Side chain swaps in a minibinder for a Clostridium glucose transporter subunit

The target is the PTS glucose transporter subunit IIA from Clostridium.

Target sequence: MFNIKEIINKILNKSDDVNKTKYTLPVREYGKKQLPIYSPLKGKILELSKVSDQTFSTGCMGDGIAIIPDEGKLFSPVRGKILSIFPTKHAICIQSEDGMEILIHIGIDTVMLKGNGFKTLVNSGDSVEVGTPLLEFDLNLVSNSGYETTTLVIITNSSEYSGIINSKEENMDVSTLLLTILE

Starting minibinder sequence: EEETEEERRRRRRRERRRRIRRNFRIAAFLLMEIAMMESQGDDGNEELYKEFIKLLEEGIKELKELLKE

Here is the predicted structure of the unmutated complex.
Amino acid sequence: MFNIKEIINKILNKSDDVNKTKYTLPVREYGKKQLPIYSPLKGKILELSKVSDQTFSTGCMGDGIAIIPDEGKLFSPVRGKILSIFPTKHAICIQSEDGMEILIHIGIDTVMLKGNGFKTLVNSGDSVEVGTPLLEFDLNLVSNSGYETTTLVIITNSSEYSGIINSKEENMDVSTLLLTILE
Amino acid sequence: EEETEEERRRRRRRERRRRIRRNFRIAAFLLMEIAMMESQGDDGNEELYKEFIKLLEEGIKELKELLKE
Repeated sequence: MFNIKEIINKILNKSDDVNKTKYTLPVREYGKKQLPIYSPLKGKILELSKVSDQTFSTGCMGDGIAIIPDEGKLFSPVRGKILSIFPTKHAICIQSEDGMEILIHIGIDTVMLKGNGFKTLVNSGDSVEVGTPLLEFDLNLVSNSGYETTTLVIITNSSEYSGIINSKEENMDVSTLLLTILE
Repeated sequence: EEETEEERRRRRRRERRRRIRRNFRIAAFLLMEIAMMESQGDDGNEELYKEFIKLLEEGIKELKELLKE
């Protein structure tokens, strides 16, 4: 039973570092509308900066996170609409109801599989909910073909938002909170 | 609250601009994937090029509509 005003004051006054800043700003959760993104996979989180492919790890495609999947079943991270599915079926683009544009890229260099091991369960233009099955993929085929299964969840229009908060959990179940986008 | 015709026109233009940017972002990523395949000696990417062309045509169509307004 904590007084919220006391907590706020404590945060502001705890900024006692020698005049250098009031680092109580800017906190991602600072009064912004919060847009959740739920895990599309069961697996382990990997920070985007640690992904082996520099196209993704440098953030040039947008902010996001990676997941090393435990299972080859992909589910929608948001309520929204399927924008496109690549002909090779390893990448899918989704727009959330709130306008977030999400790229899910299964594996690294997996375009080289030319769709082998991937089965789509939805079509472009379909409406989806959180947890709608999108795609099945063969983890063993991907690995045995010499490709990492690390799957990328990228907000391609992340520059339109003020911040991103990653889940503090290291392991995800399907549809648990993965990211919070700050409007 | 009732949207005026001017406000409706402005909203439609903003939404069109967003669709244009989205289309070209997806197209750019697809082309990058094609380029990676080709750099590794894999050609015959006709289906990927067809999807790339489709995305470009959709984006150009939207851009032409924007210019009419």

Every structure and outcome here is a computed prediction, and none has been checked by experiment.

What happens with methionine in place of Arg22, valine in place of Ile26, asparagine in place of Phe29 and arginine in place of Glu33, all in the binder's first helix? The mutant is predicted to bind far worse than the starting design, which remains the template, the best design so far and the base for further swaps. It cannot be placed reliably on the target. In the template, Arg22, Ile26 and Phe29 cover largely nonpolar target surface, while Glu33 hydrogen bonds to the target's His90 and His105. Reversing that charge may hurt, but no single swap can be blamed.

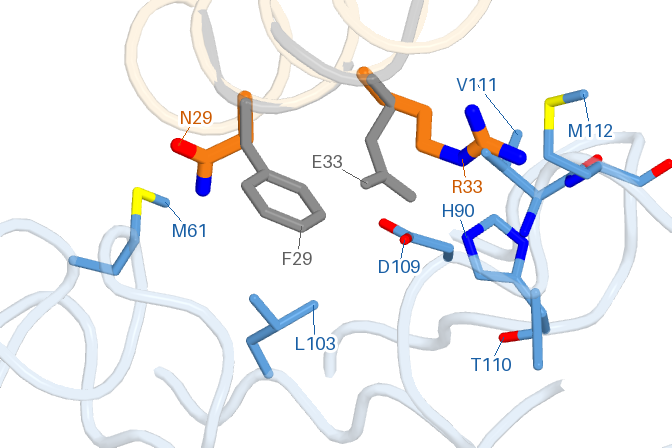
Asparagine in place of Phe29 and arginine in place of Glu33, laid onto the earlier pose, with old side chains gray, new ones orange and target residues, including Met61, His90 and Leu103, blue. Each close-up shows one of several predicted models, with close polar atoms joined by dashes; a bond that most other predictions lack is treated as absent in the text.

How does phenylalanine in place of Arg18, in the first helix, fare? It comes out behind in the prediction. The arginine only grazes the target's Glu101, and the ring only grazes Glu101 and Glu160. Binder Arg21 also loses its salt bridge to Glu160. A nonpolar ring may be a poor neighbor for these acids, though such faint contacts explain little.

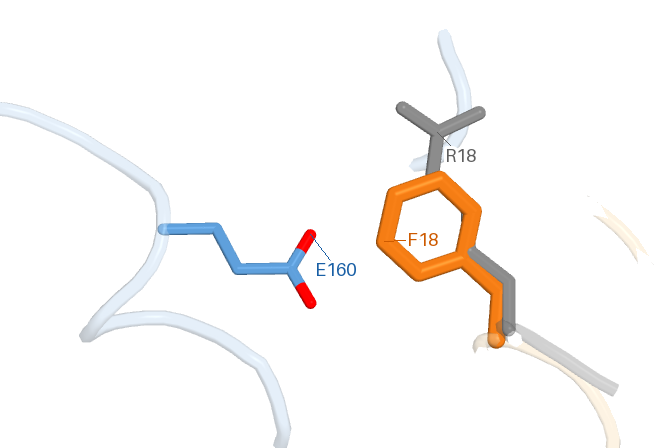
Phenylalanine in place of Arg18, with the target's Glu160.

What about serine in place of Asp42, in the binder's loop? The prediction is about level with the template. Both residues lie against the target's Met112, and a salt bridge to its Lys114 becomes a hydrogen bond. A neutral polar partner seems enough for that lysine, but the template keeps Asp42.

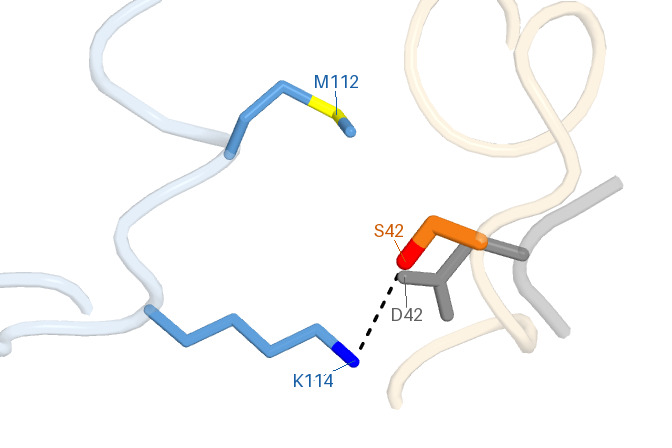
Serine in place of Asp42 near the target's Met112 and Lys114, with the old binder laid onto the new pose.

What comes of methionine in place of Arg21 and histidine in place of Leu30 in the first helix, asparagine in place of Asp42 in the loop, and aspartate in place of Glu51 in the second helix? The calculation finds little difference, so the template stands. The salt bridge from position 21 to the target's Glu160 disappears, while His30 and Asp51 inherit contacts with the target's Phe86 and Pro87, respectively. Asn42, like serine, hydrogen bonds to the target's Lys114. The Arg21 bridge looks dispensable here, unless other changes offset its loss.

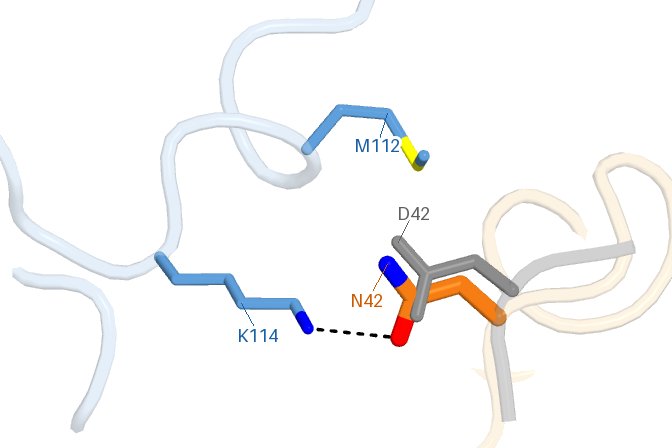
Asparagine in place of Asp42, with the target's Met112 and Lys114.

And if methionine in place of Arg21 comes with asparagine in place of Glu33, histidine in place of Met37 and, in the second helix, isoleucine in place of Leu48? This mutant is strongly disfavored by the calculation and has no trustworthy docked structure. In the template, Met37 rests on the target's Val111, Met112 and Lys114, and Leu48 on its Pro87 and Thr88. Glu33, the partner of the target's histidines, is again altered in a large setback, making it a suspect without isolating it.

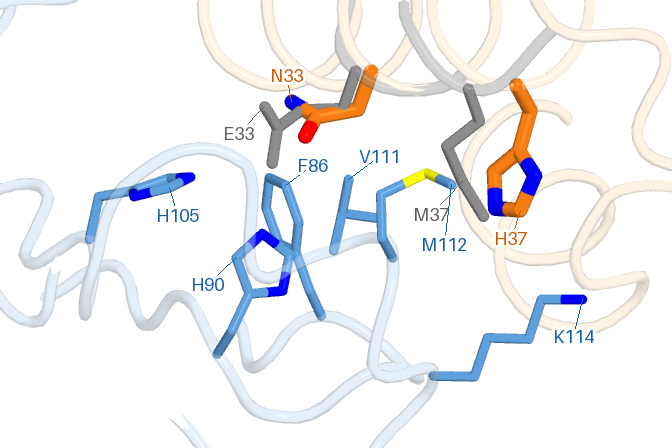
Asparagine in place of Glu33 and histidine in place of Met37, laid onto the earlier pose near the target's His90, His105 and Met112.

What does glutamine in place of Arg22 do in the first helix? By the score it is roughly a tie, and the swap is not kept. Glutamine preserves the contacts with the target's Leu83 and Glu101 and adds a hydrogen bond to the latter. A long polar side chain apparently serves here without a positive charge.

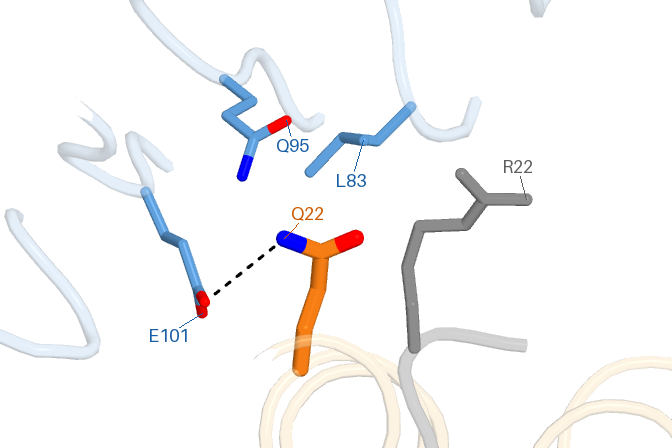
Glutamine in place of Arg22, with the target's Leu83, Gln95 and Glu101.

A turn along the helix, how does aspartate in place of Arg25 compare? It is computed to be unfavorable. Arg25 forms a salt bridge with the target's Glu101 and lies along its Thr156 and Asn157. Aspartate holds no lasting contact, and the binder shifts position. It is probably too short to reach, and its charge may repel Glu101.

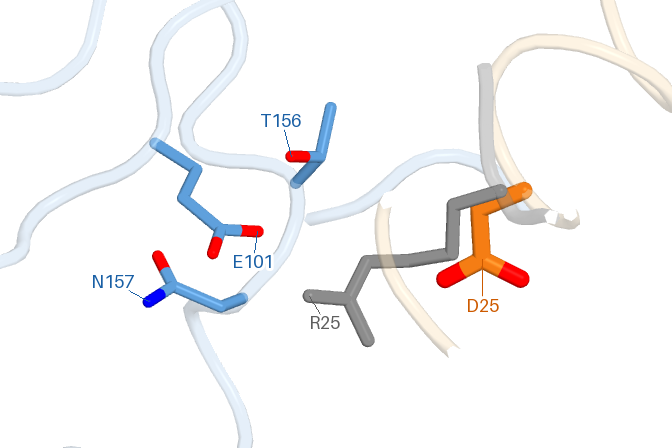
Aspartate in place of Arg25, with the target's Glu101, Thr156 and Asn157.

What if the same helix carries leucine in place of Arg21 and phenylalanine in place of Arg25? The pair is inferior by the score. The salt bridges to the target's Glu160 and Glu101 are lost. Leu21 finds no stable partner, while Phe25 settles against the target's Met61 and Thr156. Together with the aspartate result, this suggests that position 25 benefits from a positive charge, which nonpolar contact does not replace.

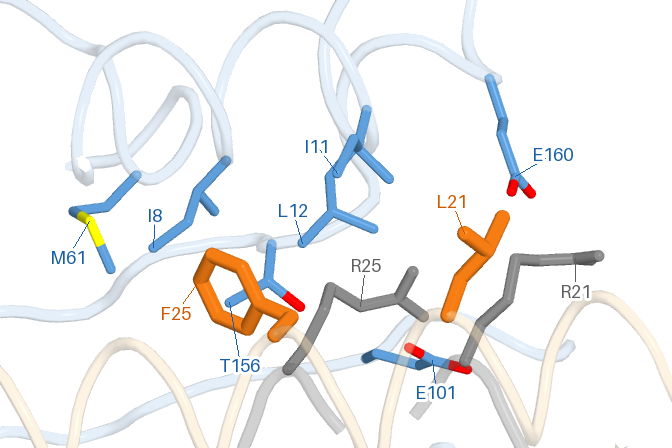
Phenylalanine in place of Arg25 and leucine in place of Arg21, with target residues including Met61, Glu101, Thr156 and Glu160.

Further along the helix, what is the effect of tyrosine in place of Glu33 and lysine in place of Met36? The mutant falls far behind in the prediction, and its placement is uncertain. Tyrosine puts a bulky ring where an acid meets the target's histidines, and lysine adds charge where methionine touches the target's Asp109 and Met112. Either could be responsible, though position 33 is again involved.

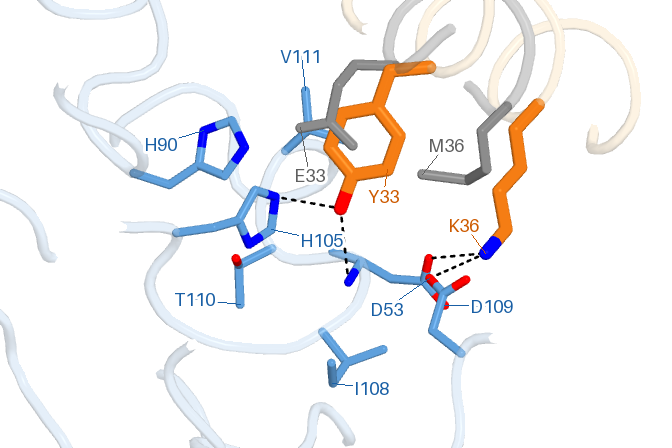
Tyrosine in place of Glu33 and lysine in place of Met36, with target residues including His90, His105 and Asp109.

How does the first helix respond to alanine in place of Phe29? This mutant is predicted to bind better and becomes the template. The phenylalanine touches the target's Phe56, Met61, Phe86, Leu103 and His105, whereas alanine reaches only Phe86. However, binder Ile26 now meets the target's Leu83, and Glu33 fits against its Phe86 and His90. The ring may have crowded the interface and kept its neighbors from seating, so a side chain with many contacts is not necessarily helping.

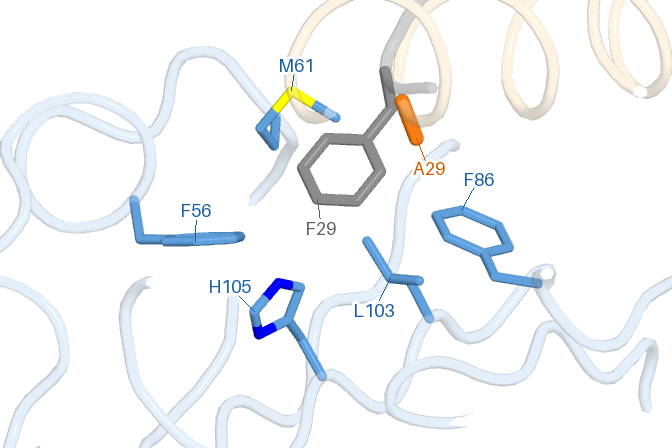
Alanine in place of Phe29, with the target's Phe56, Met61, Phe86, Leu103 and His105.

What follows from glutamate in place of Leu31 and aspartate in place of Glu33 in the first helix, threonine in place of Asp43 in the loop, and aspartate in place of Glu47 in the second helix? The combination is favored by the calculation, and all four swaps enter the template. Asp33 keeps the hydrogen bonds to the target's His90 and His105, now nestling against both while leaving Phe86. Positions 31 and 43 have no consistent target contact before or after, and position 47 stays on the target's Pro87. Binder Ala29 trades the target's Phe86 for Leu103, and Met32 gains its Phe56. The shorter acid may let the helix sit closer, but the credit belongs to the group.

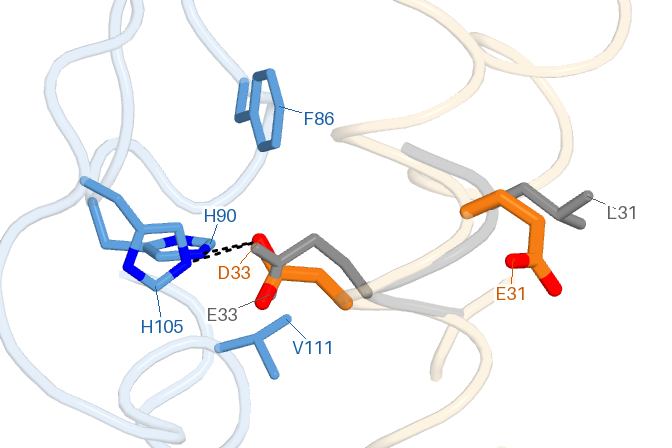
Aspartate in place of Glu33 and glutamate in place of Leu31, with the target's Phe86, His90, His105 and Val111.

Where does arginine in place of Lys50, in the second helix, leave the design? The prediction is essentially unchanged, and lysine stays. Neither side chain engages the target consistently, and the charge is the same.

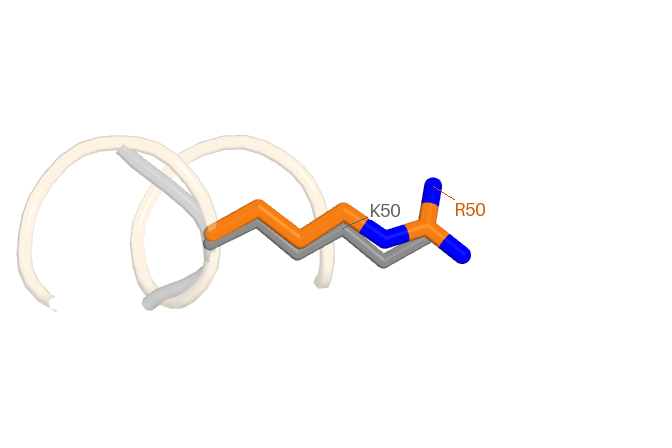
Arginine in place of Lys50, with the old binder laid onto the new pose and no target residue close enough to draw.

What about lysine in place of Arg18, in the first helix? The calculation has no real preference, so the template is unaltered. Neither residue holds a target contact, and unlike the earlier phenylalanine, lysine preserves the positive charge.

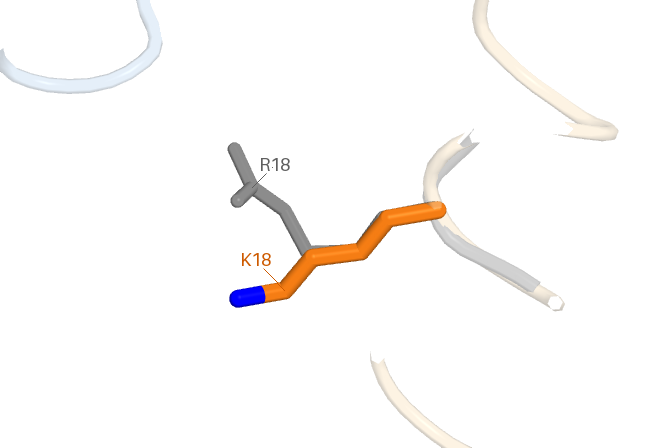
Lysine in place of Arg18, with the old binder laid onto the new pose and no target residue within drawing range.

How does the first helix take lysine in place of Ile26, tyrosine in place of Ala29, tyrosine in place of Met32 and phenylalanine in place of Met36? The mutant is far inferior by the score. It does make new contacts: Tyr29 hydrogen bonds to the backbone of the target's Met61 and Tyr32 to its Asp53, while Phe36 lies on its Asp109 and Met112. But where Ile26 fits against the target's Leu83, Ser84 and Cys93, lysine merely brushes Leu83 and Ser84, and binder Arg22 loses a hydrogen bond to the target's Gln95. Charge on a nonpolar patch and renewed bulk at position 29 are plausible causes.

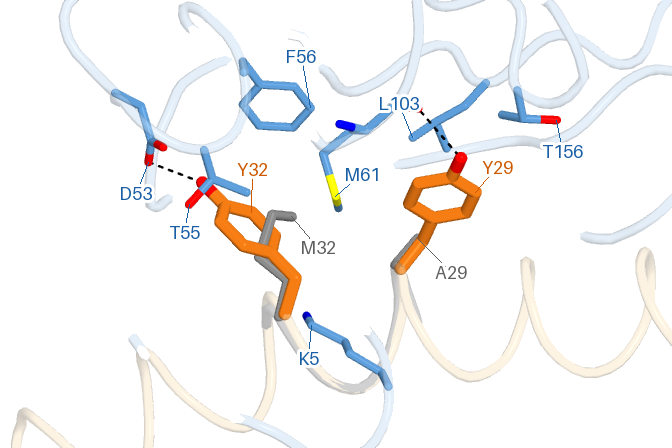
Tyrosines in place of Met32 and Ala29 near the target's Asp53, Met61 and Leu103, with the old binder laid onto the new pose.

What does isoleucine in place of Met36 do, late in the first helix? It comes out about even in the prediction and is not carried forward. Isoleucine retains the contacts with the target's Asp109 and Val111 and adds Met112, suggesting that either medium-sized nonpolar residue fits.

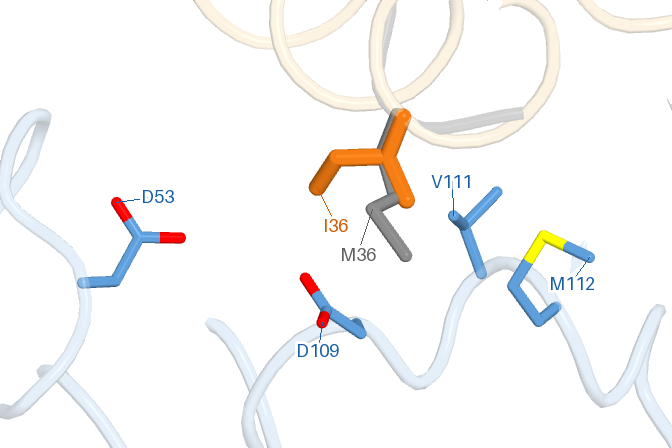
Isoleucine in place of Met36 near the target's Asp109, Val111 and Met112, with the old binder laid onto the new pose.

What happens with glutamine in place of Arg18, proline in place of Ala29, proline in place of Asp33 and asparagine in place of Met36? The set is computed to be highly unfavorable, and no dependable complex emerges. Proline lacks the backbone hydrogen that a helix uses for bonding, so these swaps may distort the first helix. They also remove the acid that pairs with the target's histidines and make the residue beside its Val111 polar.

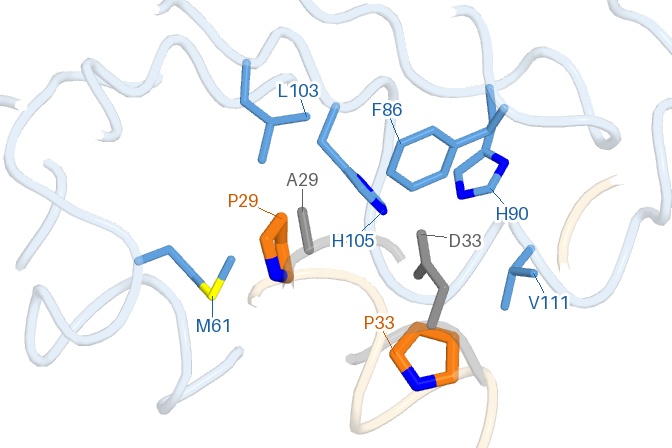
Prolines in place of Asp33 and Ala29, laid onto the earlier pose near the target's His90, Leu103 and His105.

How do valine in place of Ile20 in the first helix and phenylalanine in place of Leu55 in the second fare? They come out ahead in the prediction, and both join the template. Position 20 has no persistent target contact either way, but Phe55 reaches the target's Ser84, which leucine does not. Binder Glu51 gains a hydrogen bond to that serine, Phe52 meets the target's Ile4, and Arg21 bridges to its Glu160, although Ile26 lets go of the target's Ser84 and Asp42 of its Met112. The larger ring may engage the second helix more fully, but neither swap is tested alone.

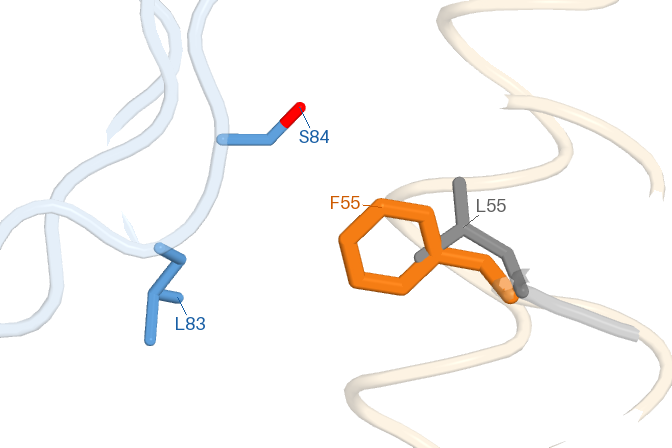
Phenylalanine in place of Leu55 near the target's Leu83 and Ser84, with the old binder laid onto the new pose.

That mutant is the best design overall and is predicted to bind far better than the start. It carries the new residues Val20, Ala29, Glu31, Asp33, Thr43, Asp47 and Phe55.

Final sequence: EEETEEERRRRRRRERRRRVRRNFRIAAALEMDIAMMESQGDTGNEDLYKEFIKFLEEGIKELKELLKE

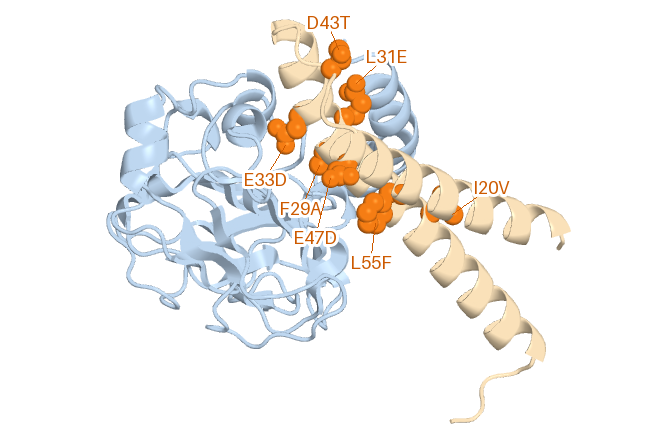
The whole final complex, with the target pale blue, the binder pale orange and side chains that differ from the start as orange spheres.

Against this target, the predictions favor a binder whose first helix carries most of the interface. It presents a small residue at position 29, near the target's Leu103, and an acid at 33 for the target's His90 and His105, with aspartate in the best combination. Arginine is favored at 25, facing the target's Glu101 and Glu160. The best design keeps nonpolar side chains at 26, 32, 36 and 37, and its second helix adds aromatic contacts at 52 and 55. There is some freedom elsewhere, since glutamine at 22, isoleucine at 36 and serine at 42 each leave the prediction about the same.

The predictions argue against large rings at binder positions 18 and 29 and an acid at 25. On the less direct evidence of combined swaps, they also disfavor losing the acid at 33, placing a ring at 25 or a charge at 26, and putting proline inside the first helix.